# Side-chain edits in a minibinder against a DUF721 domain

The site on this Bacteroidota DUF721 domain-containing protein is largely helical, with aliphatic and aromatic side chains interspersed among lysines and glutamates. A binder must cover the nonpolar surface while accommodating the charges beside it.

Target sequence: MGKGNEYTLKEAIEAMLHAYKLDGKLSEVKLIGTWEKVMGPAIQKYTRKIFIRNRVLYVELASAVLREELSYGKSKIVQSLNEECGGQIIDDIVLT

Starting binder, 63 residues in three helices: MDEEFKKEIKEILRLLKALWEQTKGSDPKVAKFLERIIDFLEEGLETGEVSVKELIEIIKEEQ

Computed backbone of the complex, before any changes:
Amino acid sequence: MGKGNEYTLKEAIEAMLHAYKLDGKLSEVKLIGTWEKVMGPAIQKYTRKIFIRNRVLYVELASAVLREELSYGKSKIVQSLNEECGGQIIDDIVLT
Amino acid sequence: MDEEFKKEIKEILRLLKALWEQTKGSDPKVAKFLERIIDFLEEGLETGEVSVKELIEIIKEEQ
């Protein structure tokens, strides 16, 4: 992009985020925001805490039964979340 | 202002606020900068005008 060209609002914000090395955190925010869409409102209802650290999604669930059920499909969950965001953002999920 | 532009500003604000939440404990300087950008955009929604040129100048000041 030429430095003398006019920026759109989106371009200015994206360039800023890249310059401050926040584009990775933006991807994480987007992935966390898809949790309900991918897993459904019932699972979202029992989700107490959700965050990413070192490419691992940590999800605190208020139901031991749900935690056990989801543990059998962790690979599929990781794949579905990454696919929804159009990238490879997380490598694993930890259910706590 | 244009409704599509207004919608774009609101979407950007949502993302910036989420980033602010993630940085306010770990990188206070970045969090303060994000607050300034958030404030600028929110003021623009209230006044009905957001200048991308002014936004770029604010970004350049912090570099």

All structures and outcomes described here were computed, and none was measured. Each step was compared with the parent sequence, the best design up to that point. Residues belong to the binder unless assigned to the target.

## Step 1: L19I/V30S

L19 in helix 1 lay against target L17, K25, L26 and V29, while V30 in helix 2 touched target L22. With both edits, predicted binding was stronger, and the variant became the parent sequence. I19 kept all but target V29, and S30 only grazed target Y20 and L22. L34 now reached target L22, suggesting favorable repacking that could not be credited to either edit alone.

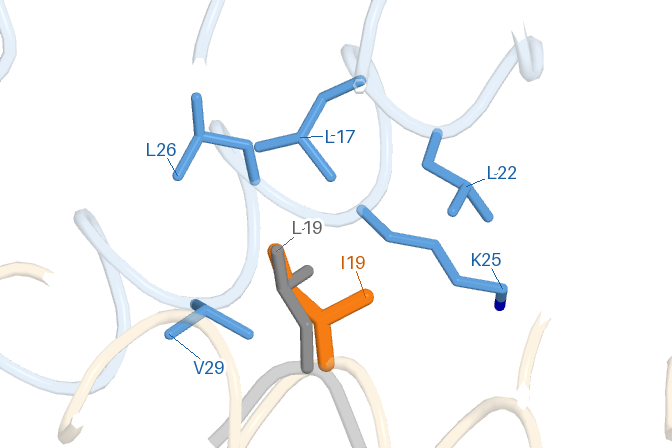
L19I with target L17, L22, K25, L26 and V29; close-ups show the old side chain in gray, the new in orange and target residues in blue. Throughout, dashed lines are the polar contacts of just the one model drawn; some don't hold up in repeat predictions, and the text doesn't count them.

## Step 2: F5Y/S30A

F5 in helix 1 rested on target L9, and S30 skimmed target Y20 and L22. Predicted affinity was essentially unchanged, so the parent sequence stayed. Y5 preserved the ring contact and A30 remained marginal. E8 lost its hydrogen bond to the target K10 backbone without evident net cost.

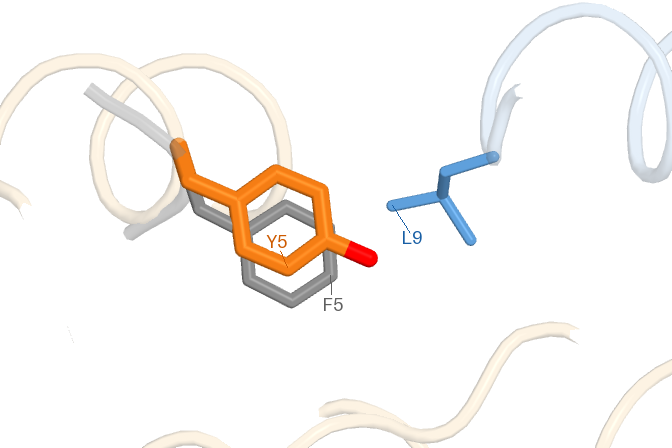
F5Y beside target L9.

## Step 3: A18W/F33V

A18 in helix 1 contacted target V29, and F33 in helix 2 covered target M16 and Y20. The pair was predicted to weaken binding and was dropped. W18 added target I32, but V33 lost target M16. Removing the phenyl ring may have cost more than the indole supplied, although neither edit was tested separately.

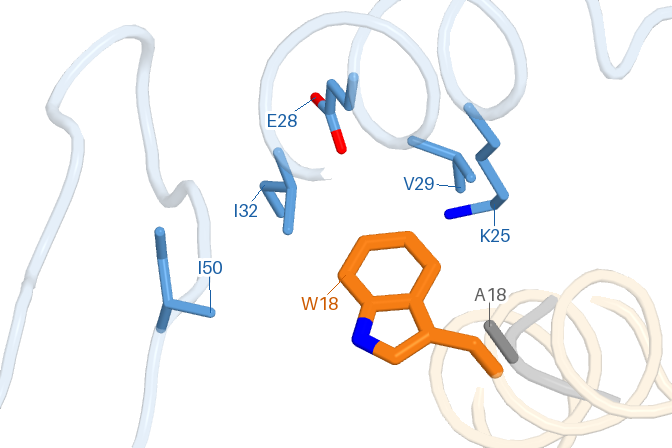
A18W with target K25, E28, V29, I32 and I50.

## Step 4: E62N

E62, in helix 3, hydrogen-bonded through its backbone to target Y20. Asparagine left predicted binding about the same and was not kept. N62 also bonded to that tyrosine, so the negative charge appeared dispensable.

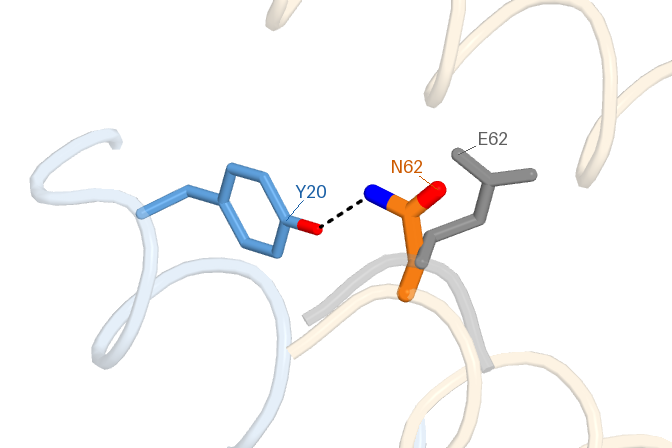
E62N beside target Y20.

## Step 5: L34P

L34 in helix 2 packed against target L22. Proline was predicted to destabilize the complex and was rejected. P34 met target M16 and Y20 instead, while F33 shifted from target Y20 to L22. Proline lacks the amide hydrogen needed for helical hydrogen bonding and probably distorted this segment.

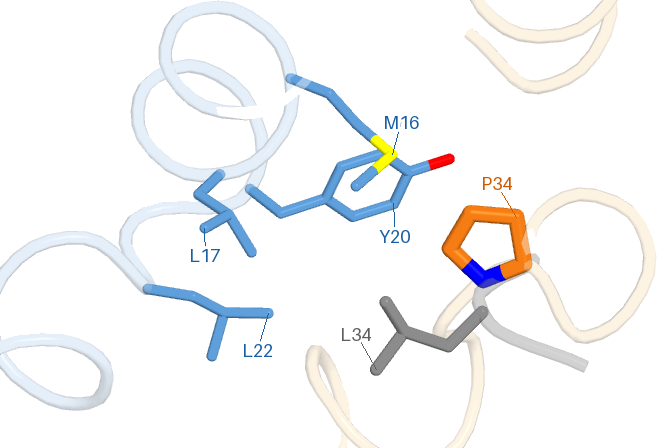
L34P with target M16, L17, Y20 and L22.

## Step 6: E8R/I12M

In helix 1, E8 touched target L9 and hydrogen-bonded to the target K10 backbone, while I12 contacted target L9 and I13. Predicted affinity fell sharply, and both edits were discarded. R8 found no stable partner, and M12 exchanged target L9 for K10. A positive charge near that lysine may have been unfavorable, but the methionine could have contributed too.

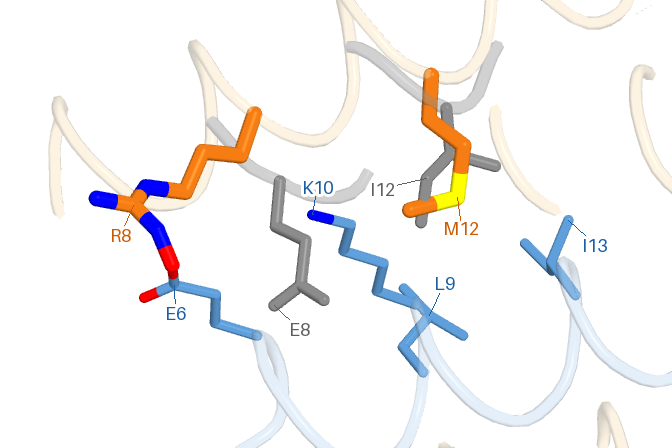
E8R/I12M with target E6, L9, K10 and I13.

## Step 7: I56V

I56 in helix 3 leaned on target Y7, a loop residue. The variant performed comparably in silico and did not replace the parent sequence. V56 held the same contact, suggesting that the extra carbon mattered little.

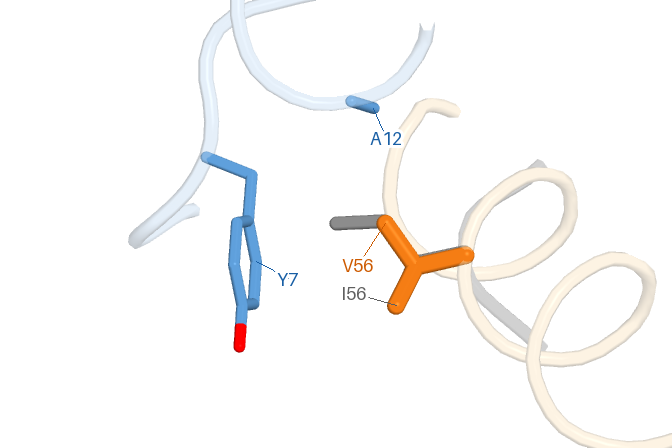
I56V with target Y7 and A12.

## Step 8: L41F/L55W

L41 in helix 2 was at the fringe of target L9, and L55 in helix 3 sat against target I13. Predicted binding was weaker, so the pair was set aside. F41 reached target L9 and I13, and W55 spanned target I13 and M16. However, I9 lost target L9, and L16 lost target I13 and L17, as though the added bulk had displaced helix 1.

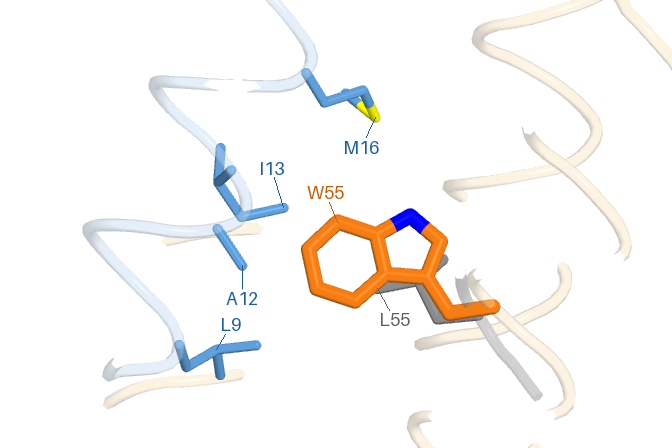
L55W with target L9, A12, I13 and M16, the old binder laid onto the new pose.

## Step 9: E8Y/E62F

E8 engaged target L9 and the K10 backbone, and the E62 backbone bonded to target Y20. This variant underperformed severely in silico and was abandoned. Its placement on the target was too uncertain for contacts to explain the result or identify the responsible edit.

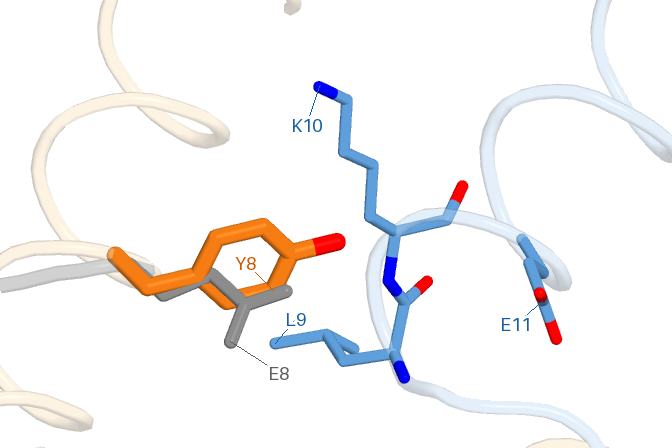
E8Y with target L9, K10 and E11, the variant laid onto the earlier design's pose.

## Step 10: E8I

E8, with its contacts to target L9 and K10, was here changed alone. Predicted affinity fell, and glutamate was retained. I8 touched target E6 and K10 without the hydrogen bond, while I9 and I56 lost target L9 and Y7, respectively. Because step 2 had tolerated losing that bond, the acidic side chain near target K10 may have mattered more than the bond itself.

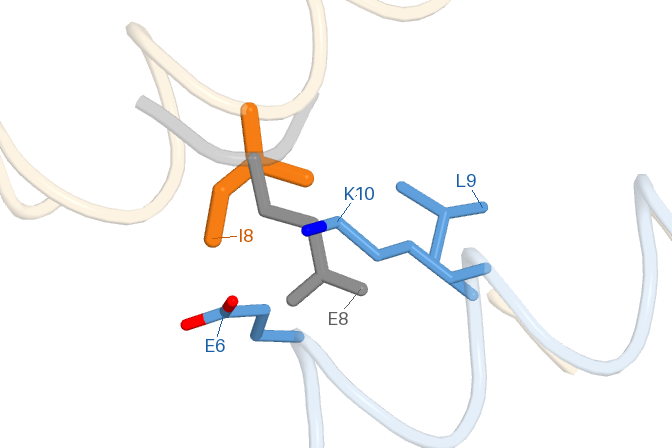
E8I with target E6, L9 and K10.

## Step 11: I12W

I12 occupied the surface formed by target L9 and I13. Tryptophan was predicted to strengthen binding and entered the parent sequence. W12 kept both contacts and extended to target K10, E14 and L26. The broad indole probably covered both the hydrophobic residues and the aliphatic stems of the charged ones. Elsewhere, I19 reached target V29 and Q22 hydrogen-bonded to target K25, although E8 lost its hydrogen bond.

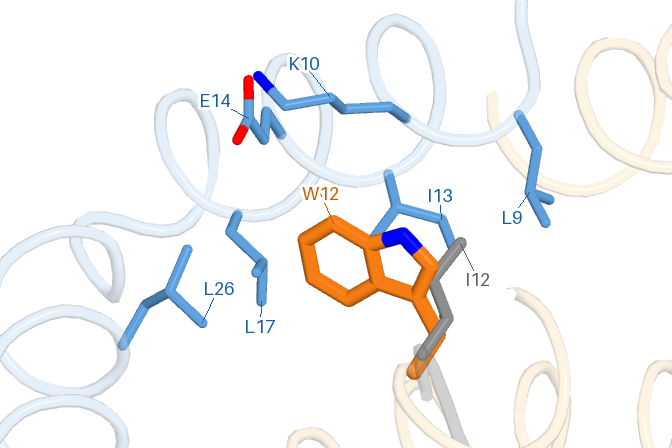
I12W with target L9, K10, I13, E14, L17 and L26.

## Step 12: Q22M

Q22 in helix 1 formed a hydrogen bond with target K25. Methionine made no appreciable difference to predicted affinity, and the parent sequence stood. M22 lay along target K25 and E28, while I19 lost target V29. The new packing apparently just offset what was given up.

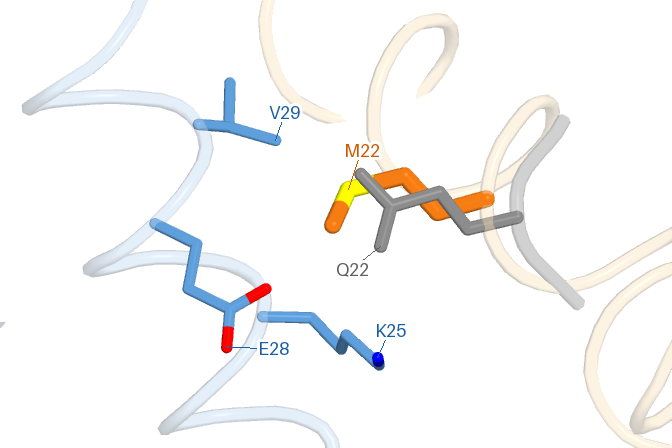
Q22M with target K25, E28 and V29.

## Step 13: Q22M/I59F

Q22 bonded to target K25, and I59 in helix 3 touched target M16. Together the edits were predicted to stabilize the complex, and both were carried forward. M22 behaved as before, while F59 spread across target M16, A19 and Y20. Since Q22M alone had been neutral, the gain most likely came from the phenyl ring covering more of this nonpolar patch.

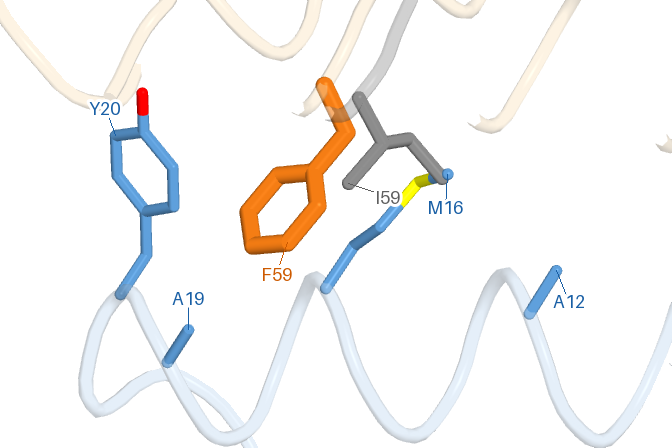
I59F with target A12, M16, A19 and Y20.

## Step 14: F5Y/K7R

F5 contacted target L9, whereas K7, also in helix 1, had no lasting partner on the target. Predicted binding held level, and neither edit was adopted. Y5 again matched the phenylalanine contact and R7 stayed unengaged, consistent with two conservative changes.

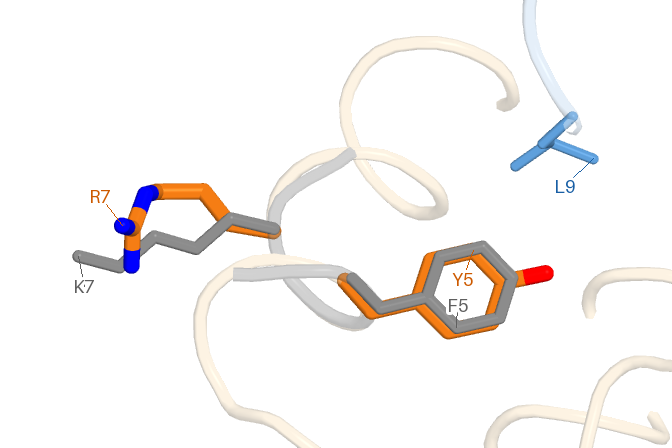
F5Y/K7R with target L9.

## Step 15: I9T/V52G

I9 in helix 1 only brushed target L9, while V52 in helix 3 nestled against target Y7, T8 and L9. The variant underperformed in silico and was not retained. T9 packed against target L9, but G52 made only glancing contact with target Y7, T8 and A12. Lost valine packing was a plausible cause, though both edits could also have loosened the binder's helices.

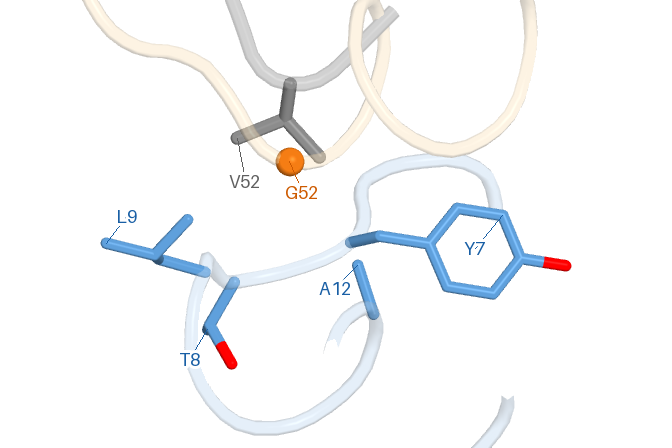
V52G with target Y7, T8, L9 and A12.

## Step 16: W12I/F59L

W12 spanned target L9, K10, I13, E14 and L26, and F59 covered target M16, A19 and Y20. Predicted binding was much weaker, leaving the parent sequence in place. I12 reached only target L9 and I13, and L59 only target M16. In line with steps 11 and 13, the smaller side chains apparently could not replace the rings' coverage.

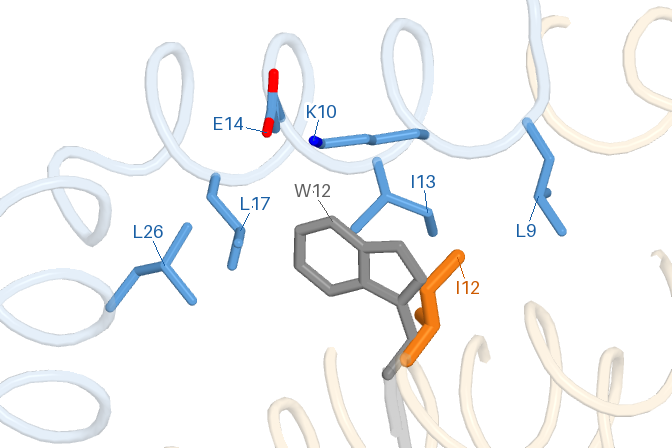
W12I with target L9, K10, I13, E14, L17 and L26.

## Final design: L19I/V30S/I12W/Q22M/I59F

The design from step 13 was the best overall. It far outperformed the starting binder in silico, and its interface was modelled with confidence.

Final sequence: MDEEFKKEIKEWLRLLKAIWEMTKGSDPKSAKFLERIIDFLEEGLETGEVSVKELIEIFKEEQ

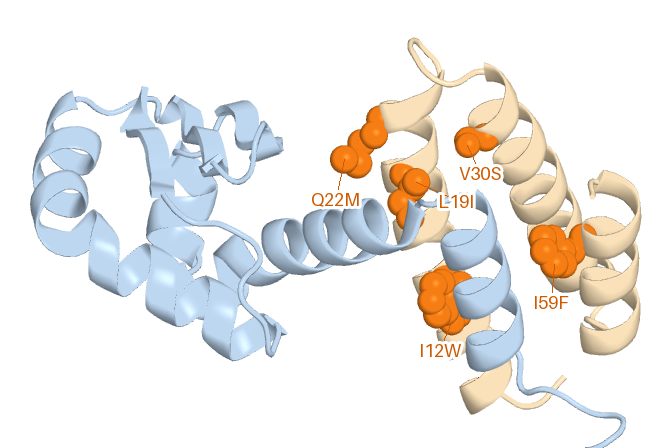
The final complex, with the target in pale blue, the binder in pale orange and side chains that differ from the start as orange spheres.

## What the predictions favored

The predictions favored two aromatic anchors: tryptophan at binder position 12, over the target patch from L9 and I13 to L26, and phenylalanine at 59, over target M16, A19 and Y20. Nonpolar packing supported them, with I19 among target L17, L22, K25, L26 and V29, F33 on target M16 and Y20, L34 on target L22, and V52 at the target's Y7 and T8 loop. Glutamate was preferred at position 8, near target K10, as every variant replacing it had lower predicted affinity.

Position 5 accepted phenylalanine or tyrosine, 22 glutamine or methionine, 56 isoleucine or valine, and 62 glutamate or asparagine. The predictions argued against proline at 34 and against shrinking both anchors. Paired edits also cautioned against valine at 33, glycine at 52, and large rings at both 41 and 55. Added bulk appeared useful where it extended coverage of the target without displacing much of the surrounding packing.